# Side-chain substitutions in a minibinder against an Spx/MgsR family protein

## The starting design

The target is an Spx/MgsR family RNA polymerase-binding regulatory protein from Aquisalimonas, or possibly one domain of it. The binder is a 63-residue miniprotein. All structures and effects on binding described here come from computational prediction, not measurement.

Target sequence: MVMLYGIRNCDTCRKALKWLESAGIEAGFHDFRRDGVPEARVQHWLQTLGAEQVISRRSPTWRKLGDADRARVDTAPVALVQEWPNLIRRPVLEDGGDVVVGFREAEYAERFGGGAA

Starting binder sequence: ELTYEEMAREYPREVSPARLRRILRAFLSSSKEGRMWFFLGDNIWVVVRRDPRGRPRFRFVRD

Folding the sequences together gives this model.
């Protein structure tokens, strides 16, 4: 089962949703603002990819954090992103056991090429 | 709440029985509790959740 996590109004998330729809892939969507930040899924992404891949340090939210909060990336990253969901790089795709962060059309096409309509 | 008949009439490409069957299979395979949102294209969605008797129910949503 394919799952996409993000924020419904985010441009990159919209691009991924449109690509998956046009490719005939029925993915469930989890919106962090509507449905909350799922602790167990974030823990899995951090374990699979590491905080550097999952947490955006280039976002306006990151730039507004004080040093104490930025240090929490190393000490309590799940709690940090639950408090500031915009820190999570978007979208997050789960396909079986695989986790992919961000949307690049070529990467999605390579993953789903046999299922493309 | 928008009905299937209304949505299929307005969005015949996006709303079809074959597609809803695929969505139902995806929902049932997930084992997730609660509701699950599927993007249908354009600005429309379907939300799938179990009713109190455990039956999957579809609800269509327009952005």
């Amino acid at each position: 089962m394919v799952m996409l996590y993000g924020i419904r109004n985010c441009d990159t998330c919209r691009k991924a949703l449109k690509w998956l729809e046009s490719a005939g892939i029925e993915a469930g969507f989890h919106d962090f603002r509507r449905d909350g930040v799922p602790e167990a899924r974030v823990q899995h992404w951090l374990q699979t990819l590491g905080a550097e891949q999952v947490i955006s340090r280039r976002s306006p939210t990151w730039r507004k954090l004080g040093d104490a909060d930025r240090a929490r990336v190393d000490t309590a990253p799940v709690a940090l992103v639950q408090e500031w969901p915009n820190l999570i790089r978007r979208p997050v795709l789960e396909d079986g056991g695989d986790v992919v962060v961000g949307f690049r059309e070529a990467e999605y096409a390579e993953r789903f090429g046999g299922g493309a309509a | 709440e928008l009905t299937y008949e209304e949505m299929a009439r307005e969005y015949p490409r996006e709303v079809s029985p074959a597609r809803l069957r695929r969505i139902l299979r995806a929902f049932l395979s997930s084992s997730k509790e609660g509701r699950m949102w599927f993007f249908l294209g354009d600005n429309i969605w379907v939300v799938v959740r179990r009713d109190p008797r455990g039956r999957p129910r579809f609800r269509f949503v327009r952005d």

Strand 1 of the binder lies along a target strand, with a backbone hydrogen bond between binder W37 and target F29. Around this pairing, binder M36, F38, F39 and W45 rest against the target. On one side, R19, R22 and I23 of binder helix 2 gather around target E26. Elsewhere, binder R35 pairs with target D35 while lying close to the like-charged target R34.

Each new design is made from the best one so far, called the working design, and compared with it.

## The binder's strands and helix 2

The first design combines F38I in strand 1 with W45V in strand 2. Binder F38 covers target E26, A27 and G28, while W45 lies against target R8, L17 and F29. With both substitutions, the modelled complex appears far less stable than that of the starting design. No reliable pose emerges. The smaller side chains may leave too much surface uncovered, but their effects cannot be separated.

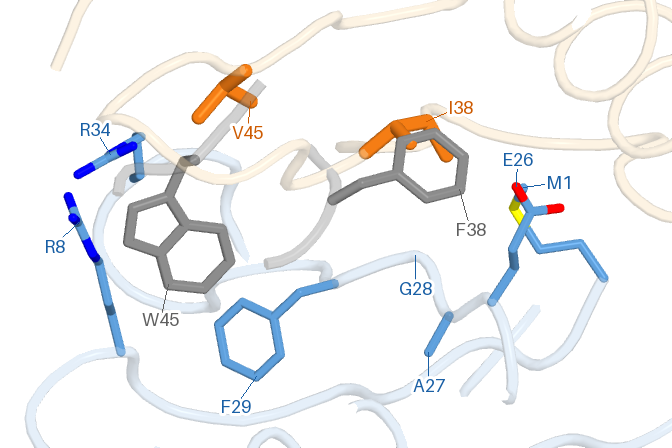
F38I and W45V near target R8, E26, A27, G28 and F29, with old side chains in gray, new ones in orange and target residues in blue. Here and below, any dashes link polar atoms that lie close in one sampled model; the text counts only contacts that most of the models share.

The next design pairs I23V with F39S. Binder I23 touches target E26, and F39 rests on L17, K18 and E21 of a target helix. This variant's predicted binding falls far short of the working design's. Its placement on the target is again uncertain. Both substitutions remove nonpolar bulk, and either could be responsible.

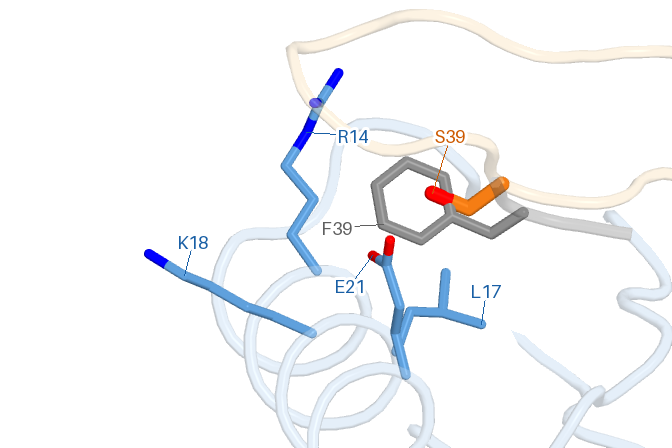
F39S beside target R14, L17, K18 and E21.

I23K puts a positive charge in place of the isoleucine that touches target E26. According to the prediction, this variant binds much worse than the working design. The lysine keeps the contact and adds a salt bridge to E26, but the pose shifts, parting binder W37 from target R34 and binder F39 from target E21. The new ion pair apparently does not make up for the disturbed fit.

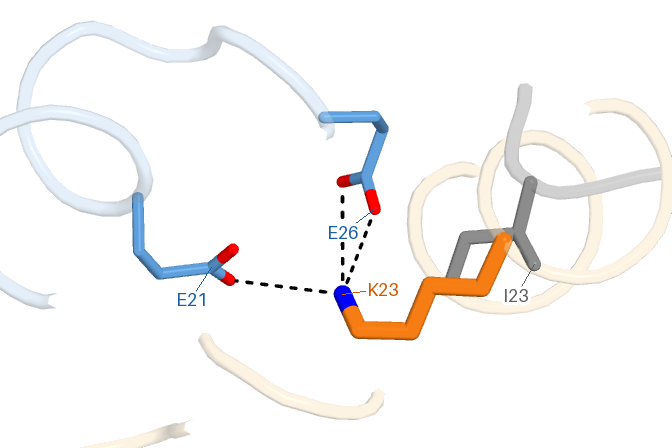
I23K with target E21 and E26.

## Strand 1 and its surroundings

S30A removes the hydroxyl from a binder loop residue that leans on target M1. This is expected to make binding much weaker. The alanine only grazes M1, and binder M36 loses target M1 and G28, although binder K32 gains target H30 and binder W37 gains target R8. These exchanges do not readily explain so large an effect.

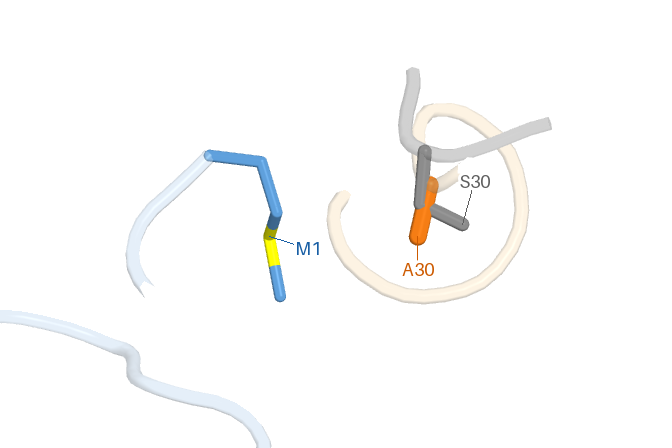
S30A next to target M1.

F39M replaces the binder ring lying on target L17, K18 and E21 with a flexible, nonpolar chain. The variant's computed affinity is higher than that of the working design. Methionine keeps L17 and K18 and reaches target R14 in place of E21. Elsewhere, binder K32 hydrogen-bonds to target H30 and binder R35 settles against target D35, while binder R19 loses its salt bridge to target E21. Methionine may conform better than a rigid ring to the leucine and the aliphatic stems of the basic residues. F39M is carried forward into the working design.

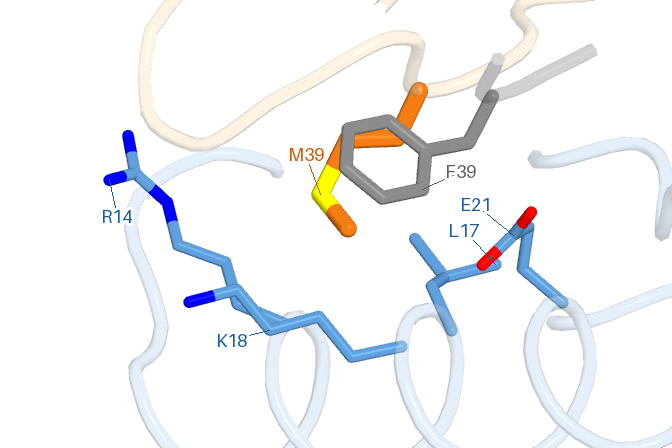
F39M against target R14, L17, K18 and E21.

I23M places a methionine in helix 2, where binder I23 touches target E26. In the model, this variant seems to bind far less strongly than the working design. The binder takes a different pose, in which M23 makes no lasting target contact. Since lysine also displaces the binder, the compact, branched shape of isoleucine may matter more here than hydrophobicity alone.

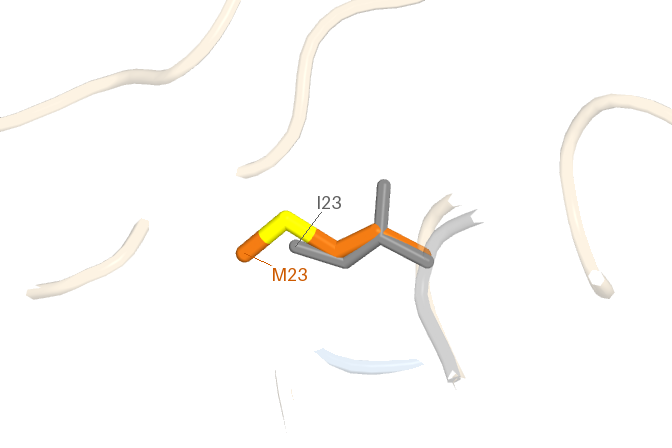
I23M, with the previous binder superposed on the new pose and no target residue near enough to draw.

D42F alters a binder loop residue that, in the working design, forms a salt bridge with target K18 and a backbone hydrogen bond to target R14. With this substitution, the predicted complex appears less stable. Phenylalanine lies against R14 but keeps neither polar interaction, and binder K32 loses its hold on target H30. An acid probably suits this basic patch better than an aromatic ring does.

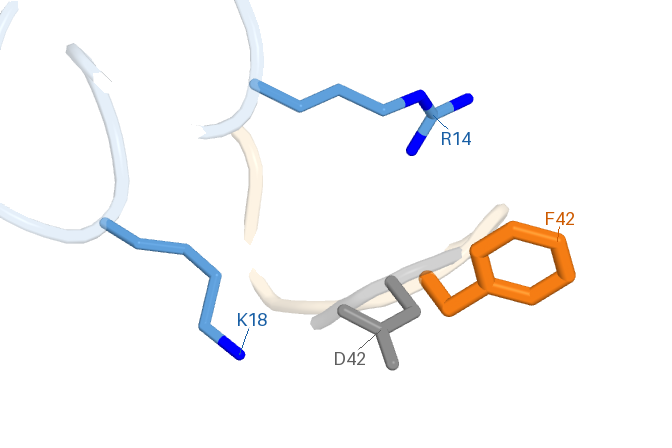
D42F near target R14 and K18.

S30V and W37K are introduced together. Binder S30 touches target M1. Binder W37 contacts target R8, F29 and R34, pairs with the F29 backbone and hydrogen-bonds to target D35. The variant's modelled binding greatly underperforms the working design's. No dependable pose is found. Lysine would bring a positive charge between target arginines, but position 30 is sensitive on its own, so the loss cannot be assigned to W37K.

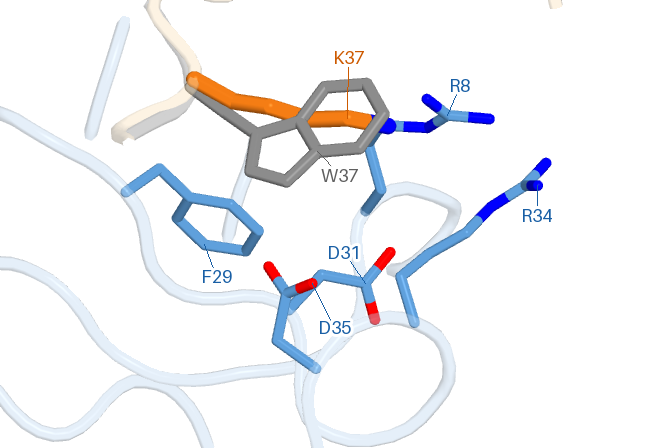
W37K, with the variant superposed on the earlier pose, among target R8, F29, D31, R34 and D35.

## The acidic sites at target E26 and D35

R19G and R35H replace two binder arginines. R19 lies against target E21 and E26 and forms a salt bridge with the latter, while R35 forms one with target D35. The prediction has this variant binding far worse than the working design. Its position on the target is unresolved. Both ion pairs are presumably lost and glycine may loosen helix 2, but neither substitution is isolated.

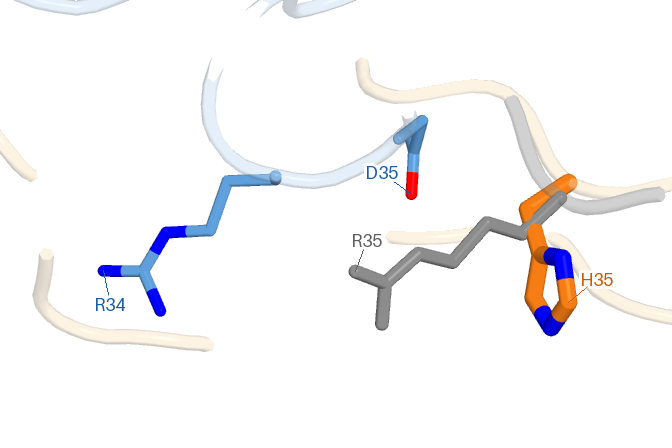
R35H, with the variant superposed on the earlier pose, beside target R34 and D35.

R22A truncates the other helix 2 arginine that forms a salt bridge with target E26. There is reason, from the model, to expect much weaker binding. The binder moves to another pose, where A22 has no consistent partner on the target. This suggests that the salt bridge helps to position the helix.

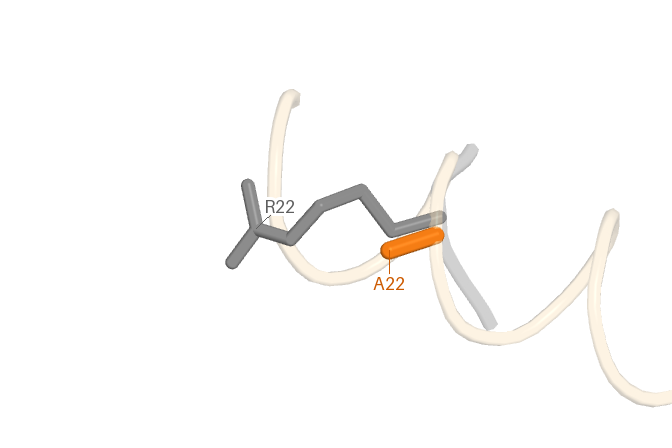
R22A, with the previous binder superposed on the new pose and no target residue within drawing range.

In the next design, R35D reverses the charge facing target D35, and F38W enlarges the ring covering target M1, E26, A27 and G28. Predicted affinity is far lower than that of the working design. The new aspartate pairs with target R34 instead, and the tryptophan retains only A27 and G28. Binder I23 also loses target E26, binder M36 loses target G28, and binder W37 loses its hydrogen bond to target D35. Repulsion between the aspartates or crowding by the larger ring could each contribute.

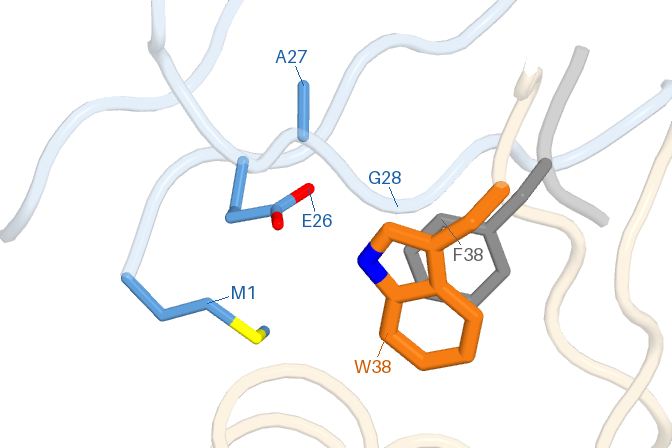
F38W over target M1, E26, A27 and G28.

R19L puts a hydrophobic side chain in place of the binder arginine that touches target E21 and pairs with target E26. The variant appears, as computed, to bind much less strongly than the working design. The pose changes, and leucine keeps no regular contact with the target. Nonpolar bulk seems to be a poor replacement for charge beside these glutamates.

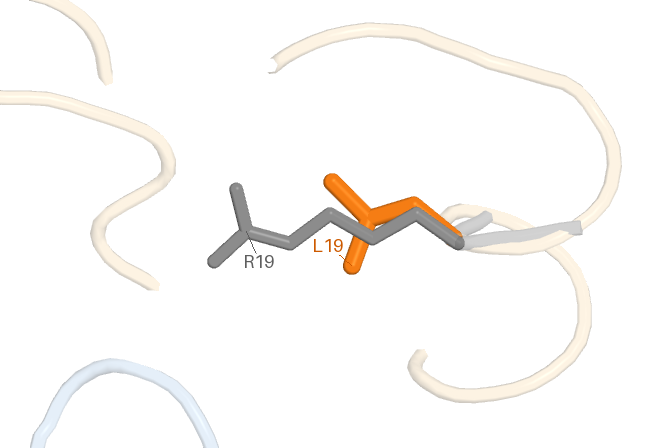
R19L, with the previous binder superposed on the new pose and no target residue close enough to show.

R19N places a short, neutral amide at the same position, again removing the arginine from target E21 and E26. The modelled complex appears far less stable than that of the working design. Once more the binder sits differently, with no persistent target contact at this position. Taken together, the variants at position 19 suggest a need for arginine's reach, its charge or both.

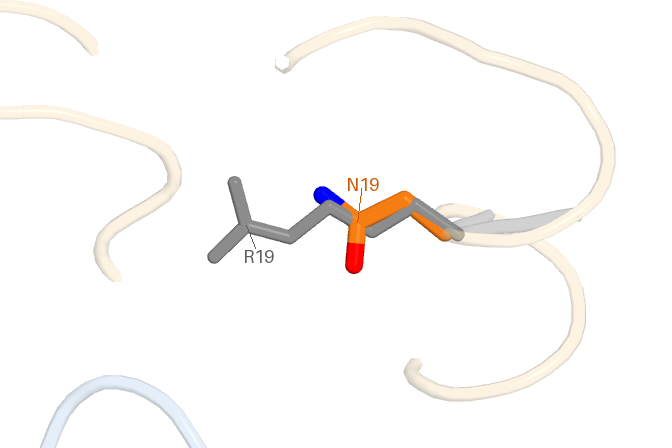
R19N, with the previous binder superposed on the new pose and no target residue near enough to appear.

R35K and N43H change two binder loop residues, of which R35 pairs with target D35 and N43 only brushes target R14. The variant's predicted binding parallels that of the working design. Lysine preserves the salt bridge and histidine remains marginal at R14, while binder K32 lies less closely against target H30. The nearly unchanged contacts fit the result, and neither substitution is kept.

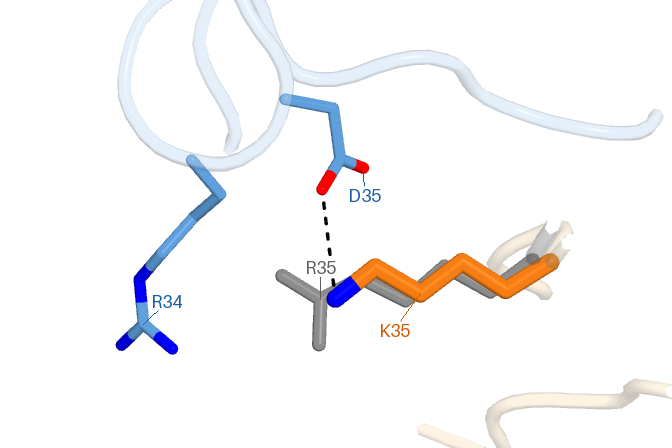
R35K facing target R34 and D35.

R35Q removes the charge from the binder residue paired with target D35. According to the prediction, this variant binds better than the working design. Glutamine still lies against D35 and replaces the salt bridge with a hydrogen bond. A neutral amide may satisfy the aspartate without placing a positive charge near target R34. R35Q joins F39M in the working design.

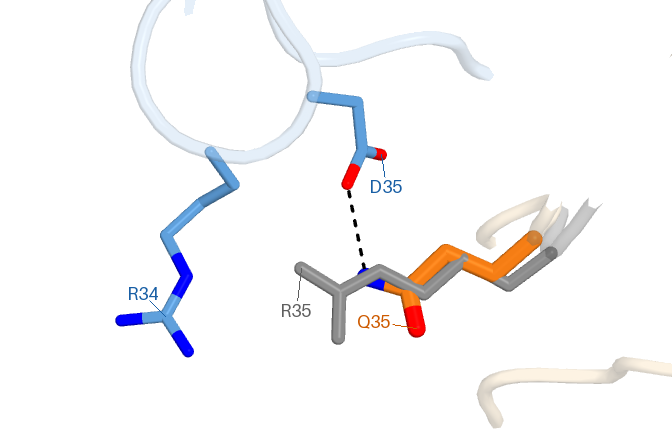
R35Q alongside target R34 and D35.

## The target's N-terminal surface and R34

A26F enlarges a binder helix 2 residue that touches target M1. This is expected to leave binding about as strong as before. The ring spreads over target M1, M3, E26, A27 and G28, and binder W37 gains target D31. However, binder M36 and F38 lose M1, and binder R19 lies less closely against E26. The phenylalanine seems largely to take over surface that its neighbours already covered, and it is not retained.

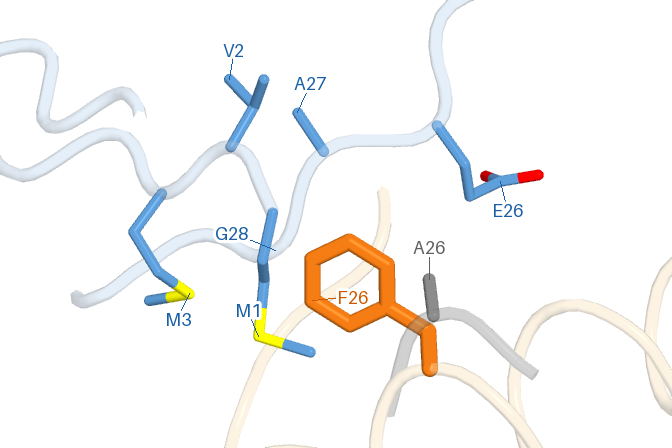
A26F among target M1, V2, M3, E26, A27 and G28.

K32H is combined with V61E. Binder K32 contacts target M3 and hydrogen-bonds to target H30, while V61, in strand 3, makes only glancing contact with target R8. The variant's computed affinity is higher than the working design's. Histidine keeps the lysine's partners and adds contact and a hydrogen bond with target Y5, and E61 forms a salt bridge with target R34. Binder M36 loses target M1 and G28, and binder F38 loses M1. Either new polar interaction could account for the gain, and both substitutions are carried forward.

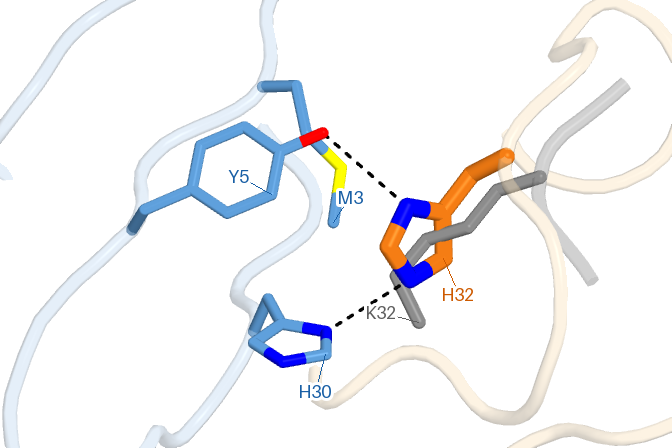
K32H with target M3, Y5 and H30.

## The final design

The best design overall carries K32H, R35Q, F39M and V61E. It is predicted to bind far better than the starting design, and its interface is modelled with confidence.

Final binder sequence: ELTYEEMAREYPREVSPARLRRILRAFLSSSHEGQMWFMLGDNIWVVVRRDPRGRPRFRFERD

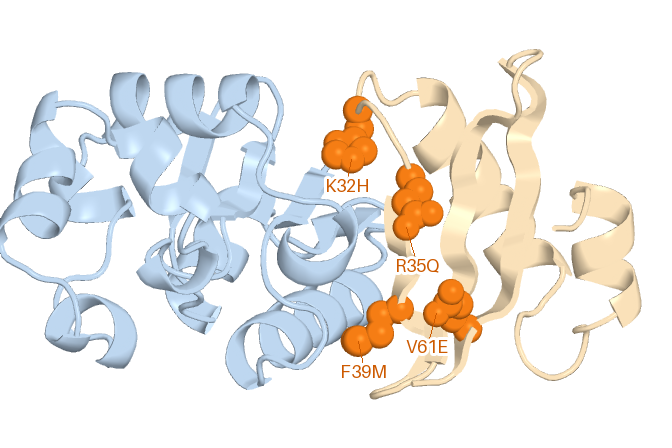
The whole final complex, with the target in pale blue, the binder in pale orange and the side chains that differ from the start as orange spheres.

## What the target asks of a binder

The predictions favor long, basic side chains at binder positions 19 and 22, both directed at target E26, with isoleucine beside them at 23. Along the strand pairing with target F29, they favor keeping W37, F38 and W45, although these were changed only in combination with other substitutions.

At the target helix bearing R14, L17 and K18, the predictions prefer a flexible, nonpolar methionine at binder position 39 and an aspartate at 42. Opposite target D35, they prefer glutamine to arginine at binder position 35. They also favor, as a pair, histidine at 32 against target M3, Y5 and H30, and glutamate at 61 against target R34.

The changes to avoid, by these predictions, are shortening or neutralizing the helix 2 arginines, lengthening I23, replacing S30 even with alanine, and exchanging D42 for an aromatic ring. Extra bulk at binder position 26 brings no predicted gain.